Edits to an antibody Fv directed at a TDG/mug family DNA glycosylase

A loop tyrosine, with an asparagine beside it and a helical lysine nearby, marked the site addressed on the target, a TDG/mug DNA glycosylase family protein from Pseudomonadota. All structures and binding effects described here were computed, not measured.

Target sequence: MPRPTEGHILPDVLRPGLRLVFCGTAAGKRSAAERAYYAHPGNMFWRALFEVGLTPRQLAPTEFLLLPDYGIGLTDLAKRHAGNDNELPQDAFEVPALIAKIERHAPRMLAFTSKHAARALLDRAVNYGLQDNTIAGTQLFVLPSPSGQARGHWSLAPWQALSDSVRRL

Starting Fv: VH: QVQLQQSGAELVKPGASVKLSCKASGYEVEFTAMQWVKQRPGQGLEWIGEIELWDGDTNYNQKFKGKATLTVDTSSSTAYMQLSSLTSEDSAVYYCANTINSALYWGQGTTLTVSS VL: DVVMTQTPLSLPVSLGDQASISCRSSQSLLINGKLTLLHWYLQKPGQSPKLLIYKVSNRASGVPDRFSGSGSGTDFTLKISRVEAEDLGVYFCSQTGRFPLTFGGGTKLEIK

Structure prediction before any mutation:
């Protein structure tokens, strides 16, 4: 049972040796209220995982604690705030803590669910896909956002590329 | 293994607009960004901006905001650059370039001549 | 903006000579202590630029081993151990780590 962390909106879903960890900027308001990752009905995260074969069925958001059974974990940069990126305090992103979590748990792949999340850690220009950086051997991947805030630019192709990359590990 | 095909040379009058195209083909090309670069003799290479072929997300060089507008047809992996209010300063070769492993793979270039 | 300065602007050589081209950046290109997004391109007369070296020292596919790249921080070098006629043209360095993306002014490698 993961230990609850005081003040966190959503618990991290991490254990050593996961294949893949997802990291966004912050929980959306629906996700914070439901205490479940990517809980908004318009969010494509759970469907994308299923359709590219990362999970054997489409999990409900409330089933997020099952993800480690499939080698998958979850975290966010802003553990103590919820909302859209423009609603967050300037110091909301806990970048050193994220780096420490990745070093401790050593997942094979860390996938950011937006360029904004990726730029916060990488401190450079980024494009979608597999990145040139690693963190202590953990490979990095950048996805377009699965949320409805992505304004209709949805397709499975980047999620398929992620799944293919994870399978080669 | 990505191939880029740019549209043909353009001869246009000052004050007009022009739309240049760059079609990308190849394995997994939709996960790449397209860069646009201007080359005038004696002025070297200038980055205009980039667009993700995936969703049309853009970043512009501030110098070219208002001059260049980048768009994409995601179904055909074709990037477009519109240049507006053309002057003789816009006469140049324009390259598209695909970003792979953070480096650039260049198209053949499109020559734009702005002449009265 | 990261300013990229190349020297020399023109490099006359005889075939078979070694050539060395310098590229300096106005700020360090080292990212997170490990990554440097500095690249070299060759533009032959009448052609578009072609990638030679990426991330300081990695040769692109099909690039002969007479081309080598080195450097760190703000100072980078491209070397050609034995210049051949097909190597003539304009060499550019570039950085892709910071917006706007920027290029060196070019070095023209030409026959004496």
């Amino acid at each position: 049972m993961p230990r609850p962390t005081e003040g966190h909106i959503l618990p991290d879903v991490l254990r050593p040796g996961l294949r893949l960890v997802f990291c966004g900027t912050a929980a959306g308001k629906r996700s914070a209220a439901e205490r479940a990752y990517y809980a908004h009905p318009g969010n494509m995260f759970w469907r994308a995982l299923f359709e590219v074969g990362l999970t054997p069925r489409q999990l409900a958001p409330t089933e997020f604690l099952l993800l480690p059974d499939y080698g998958i974990g979850l975290t966010d940069l802003a553990k103590r705030h919820a909302g859209n990126d423009n609603e967050l305090p300037q110091d909301a992103f806990e970048v050193p803590a994220l780096i420490a979590k990745i070093e401790r748990h050593a997942p094979r792949m860390l996938a950011f669910t937006s360029k904004h999340a990726a730029r916060a850690l990488l401190d450079r220009a980024v494009n979608y896909g597999l990145q040139d950086n690693t963190i202590a051997g953990t490979q990095l991947f950048v996805l377009p956002s699965p949320s409805g805030q992505a304004r209709g630019h949805w397709s499975l192709a980047p999620w398929q590329a992620l799944s293919d990359s994870v399978r080669r590990l | 293994q990505v191939q880029l095909q740019q549209s043909g040379a353009e001869l246009v009058k000052p004050g007009a607009s022009v739309k240049l195209s760059c079609k990308a083909s190849g394995y997994e090309v939709e996960f790449t960004a397209m860069q646009w670069v201007k080359q005038r003799p004696g002025q070297g290479l200038e980055w205009i901006g980039e667009i993700e072929l995936w969703d049309g997300d853009t970043n512009y060089n501030q110098k070219f905001k208002g001059k260049a507008t980048l768009t994409v047809d995601t179904s055909s992996s074709t990037a477009y650059m519109q240049l507006s209010s053309l002057t003789s300063e816009d006469s140049a070769v324009y390259y598209c370039a695909n970003t792979i492993n953070s480096a650039l793979y260049w198209g053949q270039g499109t020559t734009l001549t702005v002449s009265s | 903006d990261v300013v990229m300065t190349q020297t020399p602007l023109s490099l006359p050589v005889s075939l078979g000579d070694q050539a060395s081209i310098s590229c300096r950046s106005s700020q360090s290109l080292l990212i997170n202590g490990k990554l440097t997004l500095l690249h070299w391109y060759l533009q032959k007369p009448g052609q578009s630029p072609k990638l030679l070296i990426y991330k300081v020292s990695n040769r692109a596919s099909g690039v002969p081993d007479r081309f080598s790249g080195s450097g760190s921080g703000t100072d980078f070098t491209l070397k050609i151990s034995r210049v051949e006629a097909e190597d003539l043209g304009v060499y550019f360095c570039s950085q892709t780590g910071r917006f706007p993306l920027t290029f060196g002014g070019g070095t023209k490698l030409e026959i004496k």

Binder residues carry the prefix VH or VL, and numbering runs sequentially along each chain rather than by an antibody scheme. In the starting Fv, the first working design, CDR-H2 lay against target K115, N127 and Y128, while the VL loops met target L122 to A125 and D132.

(1) VH E52V replaced a CDR-H2 glutamate that formed a salt bridge with target K115 and hydrogen bonds with N127 and the Y128 backbone. Against the working design, predicted binding was judged far worse. No reliable pose emerged, plausibly because valine could make none of these polar interactions.

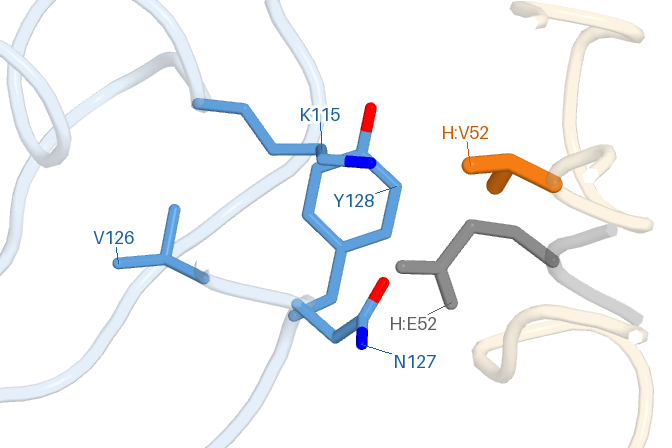
VH E52V near target K115, N127 and Y128, with the old side chain gray, the new one orange and target residues blue. These views use one predicted model apiece and draw its polar contacts as dashes; the text counts only contacts that most of the models share.

(2) VL L35H changed a CDR-L1 leucine resting against target R124 and D132. The computed verdict was a greatly impaired binder. The complex could not be modelled with confidence; a flat, polar ring may have fitted the leucine's space poorly.

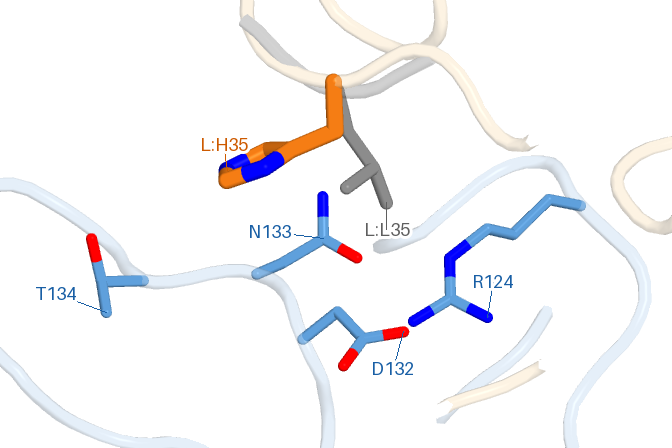
VL L35H with target R124, D132, N133 and T134.

(3) VH E52D shortened the glutamate that engaged target K115, N127 and Y128. This binder was predicted to hold the target better and became the working design. In a shifted pose, the aspartate kept the salt bridge and hydrogen-bonded to target Y128. The VH F31 and A33 backbones gained hydrogen bonds to the target Y128 backbone and N127, respectively. VH E50 lost its bond to target N127, and VH E28 no longer lay near the like-charged target D164. The shorter acid probably let CDR-H1 settle closer while preserving the charge pair.

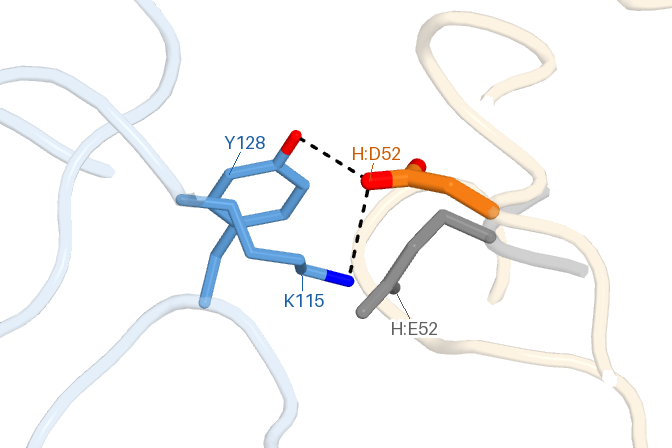
VH E52D with target K115 and Y128.

(4) VH D52A and VL L35V together altered the aspartate engaging target K115 and Y128 and the leucine now lying on target D132 and N133. Predicted binding was judged far worse than the working design's. No dependable pose resulted. Loss of the salt bridge was a likely cause, although the two edits were not separated.

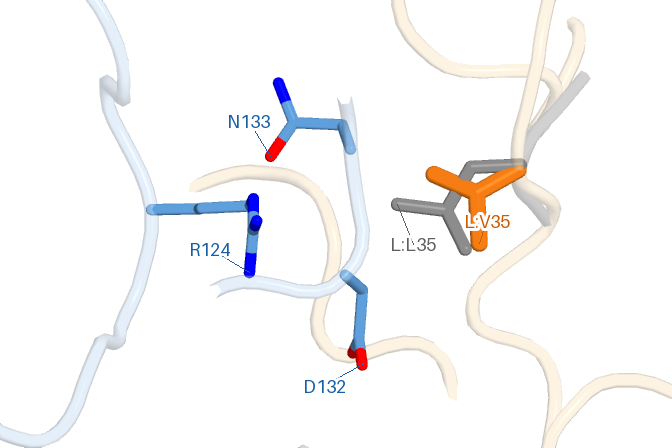
VL L35V with target R124, D132 and N133.

(5) VL L35I exchanged the leucine on target D132 and N133 for its isomer. The verdict was a severe loss of predicted binding. With no trustworthy pose, contacts could not explain so large a response to so modest an edit.

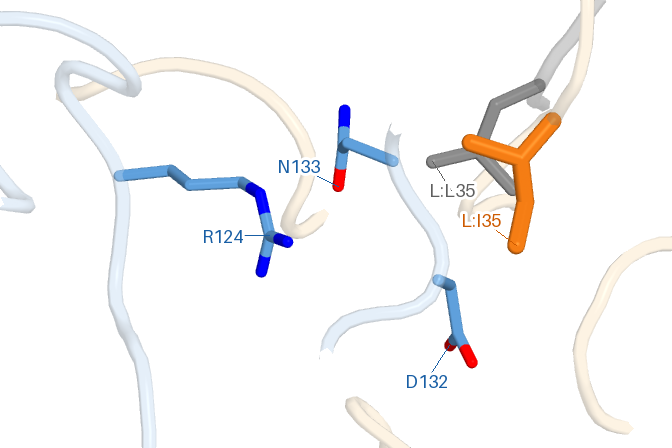
VL L35I with target R124, D132 and N133.

(6) VL L37F enlarged a leucine that leaned on target R124. This binder was expected to hold the target far less well. The ring met target L122, D123 and N133 in a shifted pose, and hydrogen bonds from VH W54 to target H153 and VH S102 to target D132 disappeared. The added bulk apparently displaced the Fv, at a cost that new contacts did not repay.

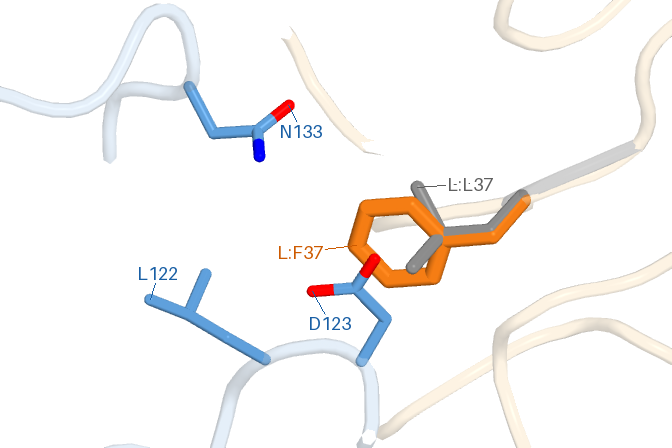
VL L37F with target L122, D123 and N133.

(7) VH A33P replaced a CDR-H1 alanine whose backbone hydrogen-bonded to target N127. Its modelled binding was judged much poorer, and its pose was uncertain. Proline lacks an amide hydrogen and restricts the backbone, either of which could have disrupted that bond.

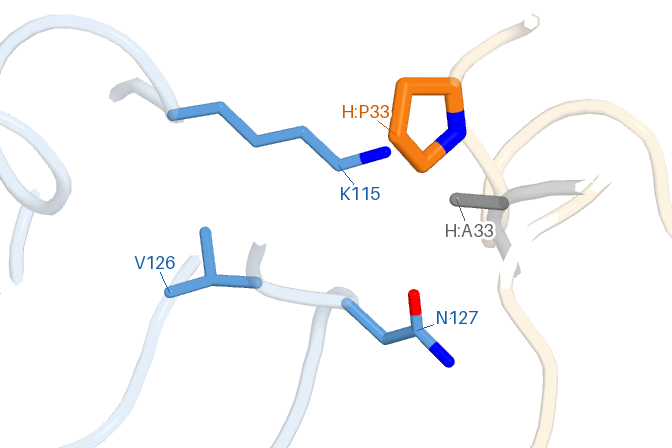
VH A33P with target K115, V126 and N127.

(8) VL I31R put a positive charge where isoleucine had grazed target R124. The computed verdict was a heavily impaired binder. The arginine hydrogen-bonded to the target L122 backbone, but contacts from VH S102, VL L35 and VL F99 to target D132, N133 and D123, respectively, were lost. A long cation near target R124 may have unsettled its surroundings.

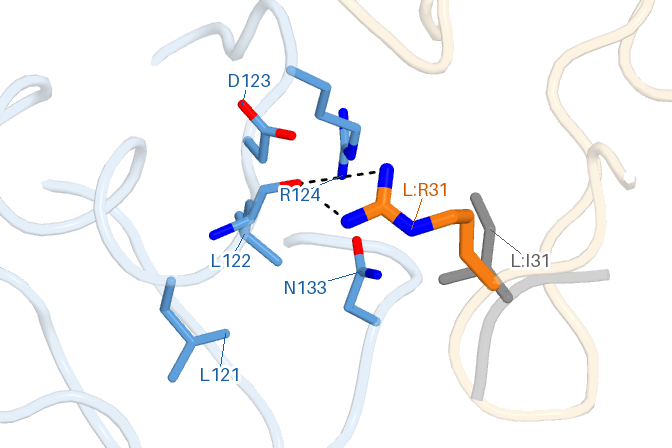
VL I31R with target L122, D123, R124 and N133.

(9) VL N32S shortened an asparagine in faint contact with target N133 and T134. The binder bearing it was predicted to attach more firmly and became the working design. Serine hydrogen-bonded to target N133 and the T134 backbone, suggesting that its compact hydroxyl suited this loop better than the amide had.

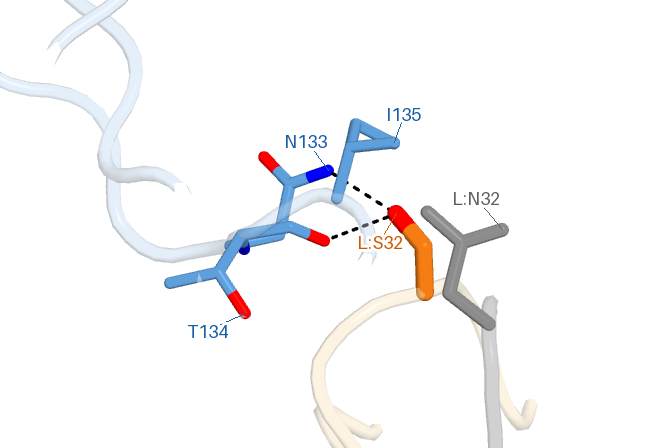
VL N32S with target N133, T134 and I135.

(10) VH W54I was combined with VL L35K. The tryptophan had covered target Y128, P144 and H153 to S155, and the leucine target D132 and N133. Predicted binding fell far below the working design's. In the shifted pose, isoleucine reached only target Y128, S155 and P158, and lysine scarcely met the leucine's former partners. Poorer packing at either position could have been responsible.

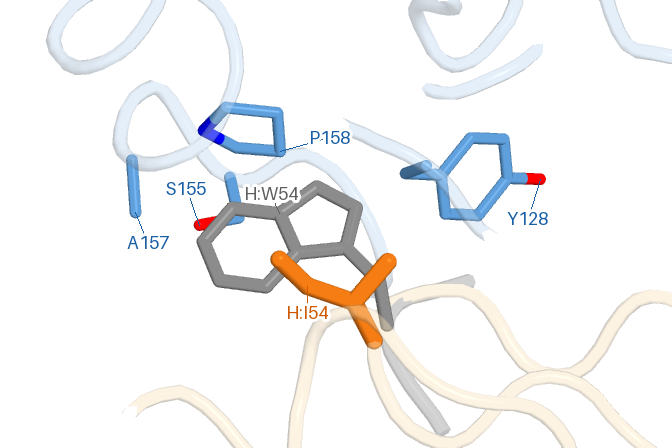
VH W54I with target Y128, S155, A157 and P158.

(11) VL L35K alone replaced the leucine on target D132 and N133. The computed verdict was a far weaker binder, with no reliable pose. Lysine was thus sufficient for a large predicted loss despite the nearby acid, perhaps because the position needed closely fitted nonpolar packing.

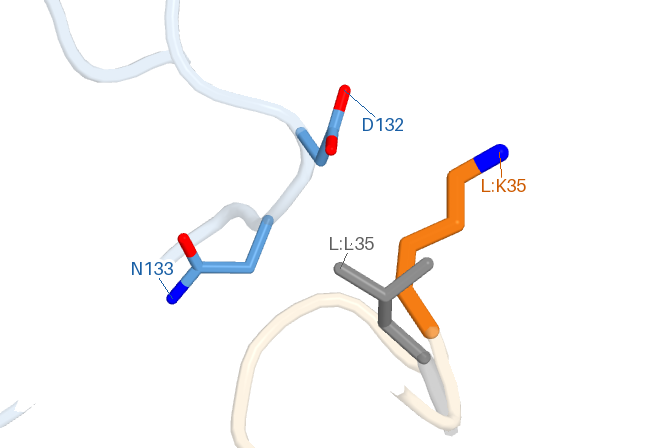
VL L35K with target D132 and N133.

(12) VH E50V removed a glutamate that only brushed target R119 and A125. This binder was expected to attach much more weakly, and it could not be placed with confidence. Such sparse contacts did not explain the result, though attraction to target R119 may have mattered.

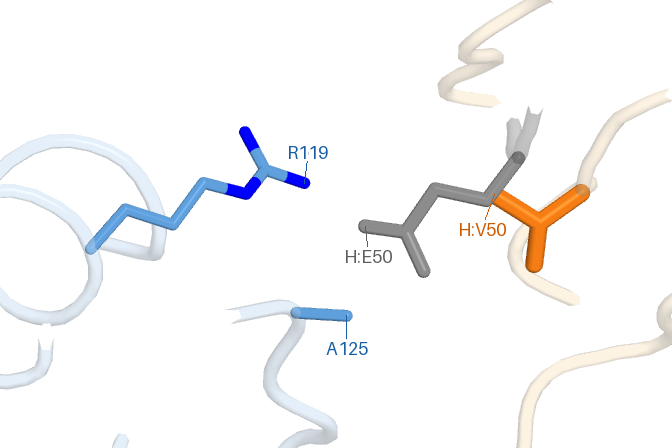
VH E50V with target R119 and A125.

(13) VH M34I altered a methionine with no persistent target contact. Predicted binding was judged about equivalent, and the edit was not retained. Isoleucine also stayed off the target, while a hydrogen bond to target N127 passed from VH A33 to VH T99, seemingly an even trade.

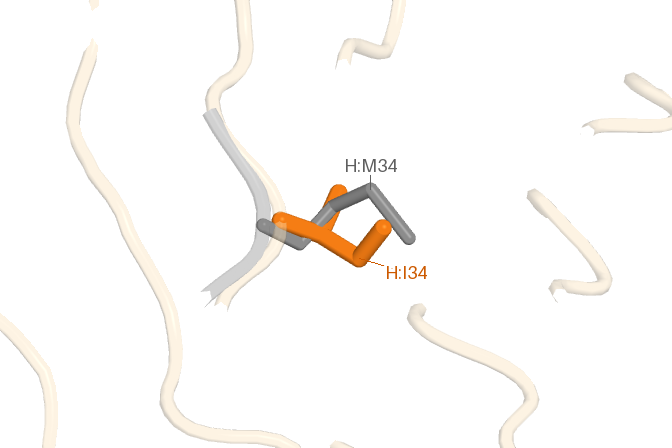
VH M34I, with no target residue near enough to be drawn.

(14) VL G33P and VL L35V replaced a glycine sharing a backbone hydrogen bond with target T134 and the leucine on target D132 and N133. The computed verdict was an improved binder, and both edits entered the working design. Proline only skimmed target T134, while valine still rested on D132. VL I31 gained contact with target D132, and VL S32 traded its earlier hydrogen bonds for one to that residue's backbone. Proline may have stiffened CDR-L1 in a shape suited to valine, but neither edit could be credited alone.

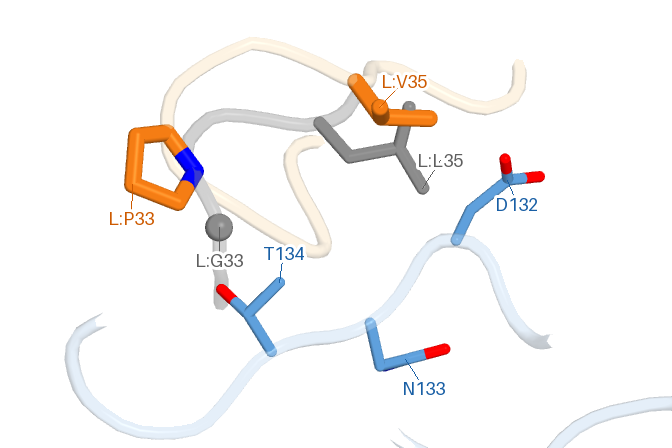
VL G33P and VL L35V with target D132, N133 and T134.

(15) VL L37G removed the side chain lying against target R124. The resulting binder was predicted to hold far less well than the working design. Glycine made only glancing contact with target D123, the pose moved, and VH D52 lost its hydrogen bond to target Y128. Taken with the phenylalanine variant, this suggested that leucine served as a spacer of suitable size.

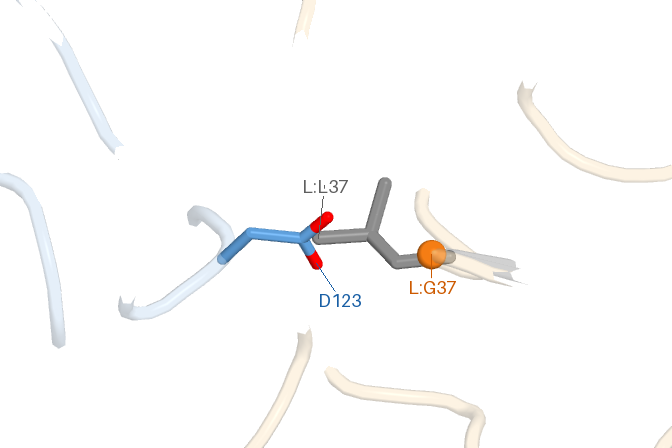
VL L37G with target D123.

(16) VH D52L replaced the aspartate bonded to target K115 and Y128 with a nonpolar residue of similar shape. Modelled binding was judged far worse. No credible pose was found, as with valine and alanine here, again pointing to a need for the carboxylate.

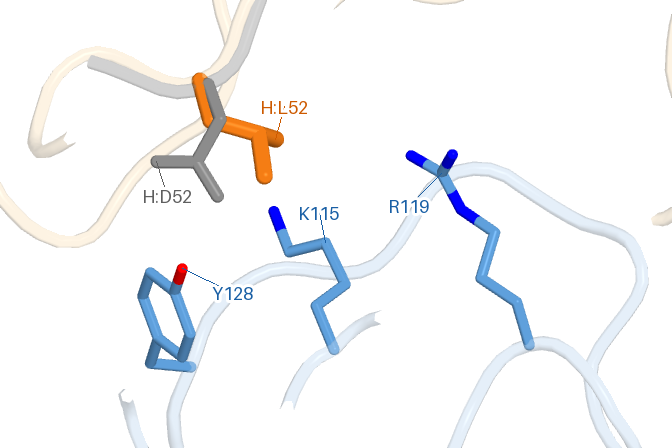
VH D52L with target K115, R119 and Y128.

(17) VH D55N and VL P33L changed an aspartate hydrogen-bonded to target Y128 and the proline skimming target T134. The verdict was a large drop in predicted binding. Asparagine lost the hydrogen bond, and leucine lay against target L121, L122, N133 and I135 in a shifted pose that separated VH S102 and VL I31 from target D132. Either the lost charge or a rearranged CDR-L1 could have outweighed the new packing.

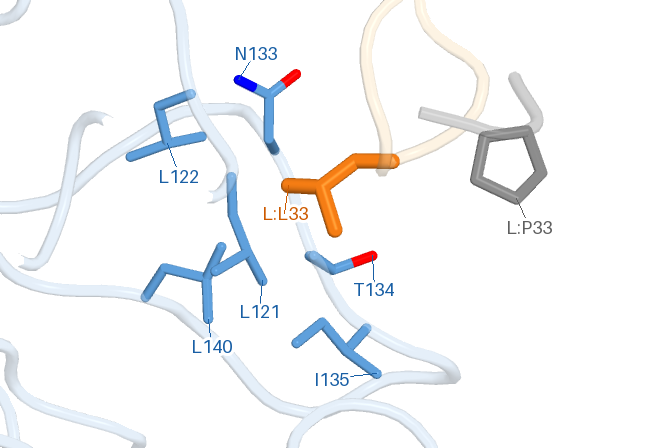
VL P33L with target L121, L122, N133 and I135.

The best design overall was variant 14, carrying VH E52D and VL N32S, G33P and L35V. It was predicted to bind far better than the starting Fv, with a confidently modelled interface.

Final Fv: VH: QVQLQQSGAELVKPGASVKLSCKASGYEVEFTAMQWVKQRPGQGLEWIGEIDLWDGDTNYNQKFKGKATLTVDTSSSTAYMQLSSLTSEDSAVYYCANTINSALYWGQGTTLTVSS VL: DVVMTQTPLSLPVSLGDQASISCRSSQSLLISPKVTLLHWYLQKPGQSPKLLIYKVSNRASGVPDRFSGSGSGTDFTLKISRVEAEDLGVYFCSQTGRFPLTFGGGTKLEIK

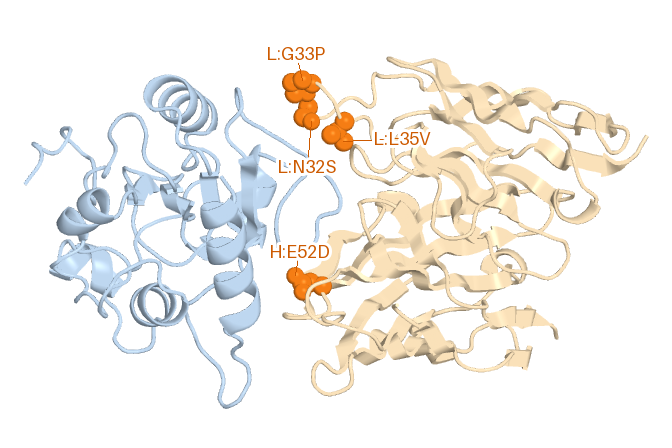
The final complex, with the target pale blue, the binder pale orange and side chains differing from the start as orange spheres.

For this target, the predictions favored a short acid at VH 52, paired with target K115 and hydrogen-bonded to Y128. Around that tyrosine, the preferred design kept aromatic VH F31 and W54 and acidic VH D55, although none was tested alone. It also kept the VH A33 backbone bonded to target N127, and VH E50 in a salt bridge with target R119.

On the VL side, the predictions favored leucine at VL 37 against target R124, a small hydroxyl at VL 32, and proline at VL 33 together with valine at VL 35. Target D132 was held by this loop, VL K55 and VH S102, while VL F99 covered target R119 and D123 to A125. The predictions disfavored nonpolar residues at VH 50 or 52, proline at VH 33, arginine at VL 31, histidine, isoleucine or lysine at VL 35, and a bulkier or absent side chain at VL 37. New local contacts were a poor trade when established bonds to target Y128 or D132 were lost.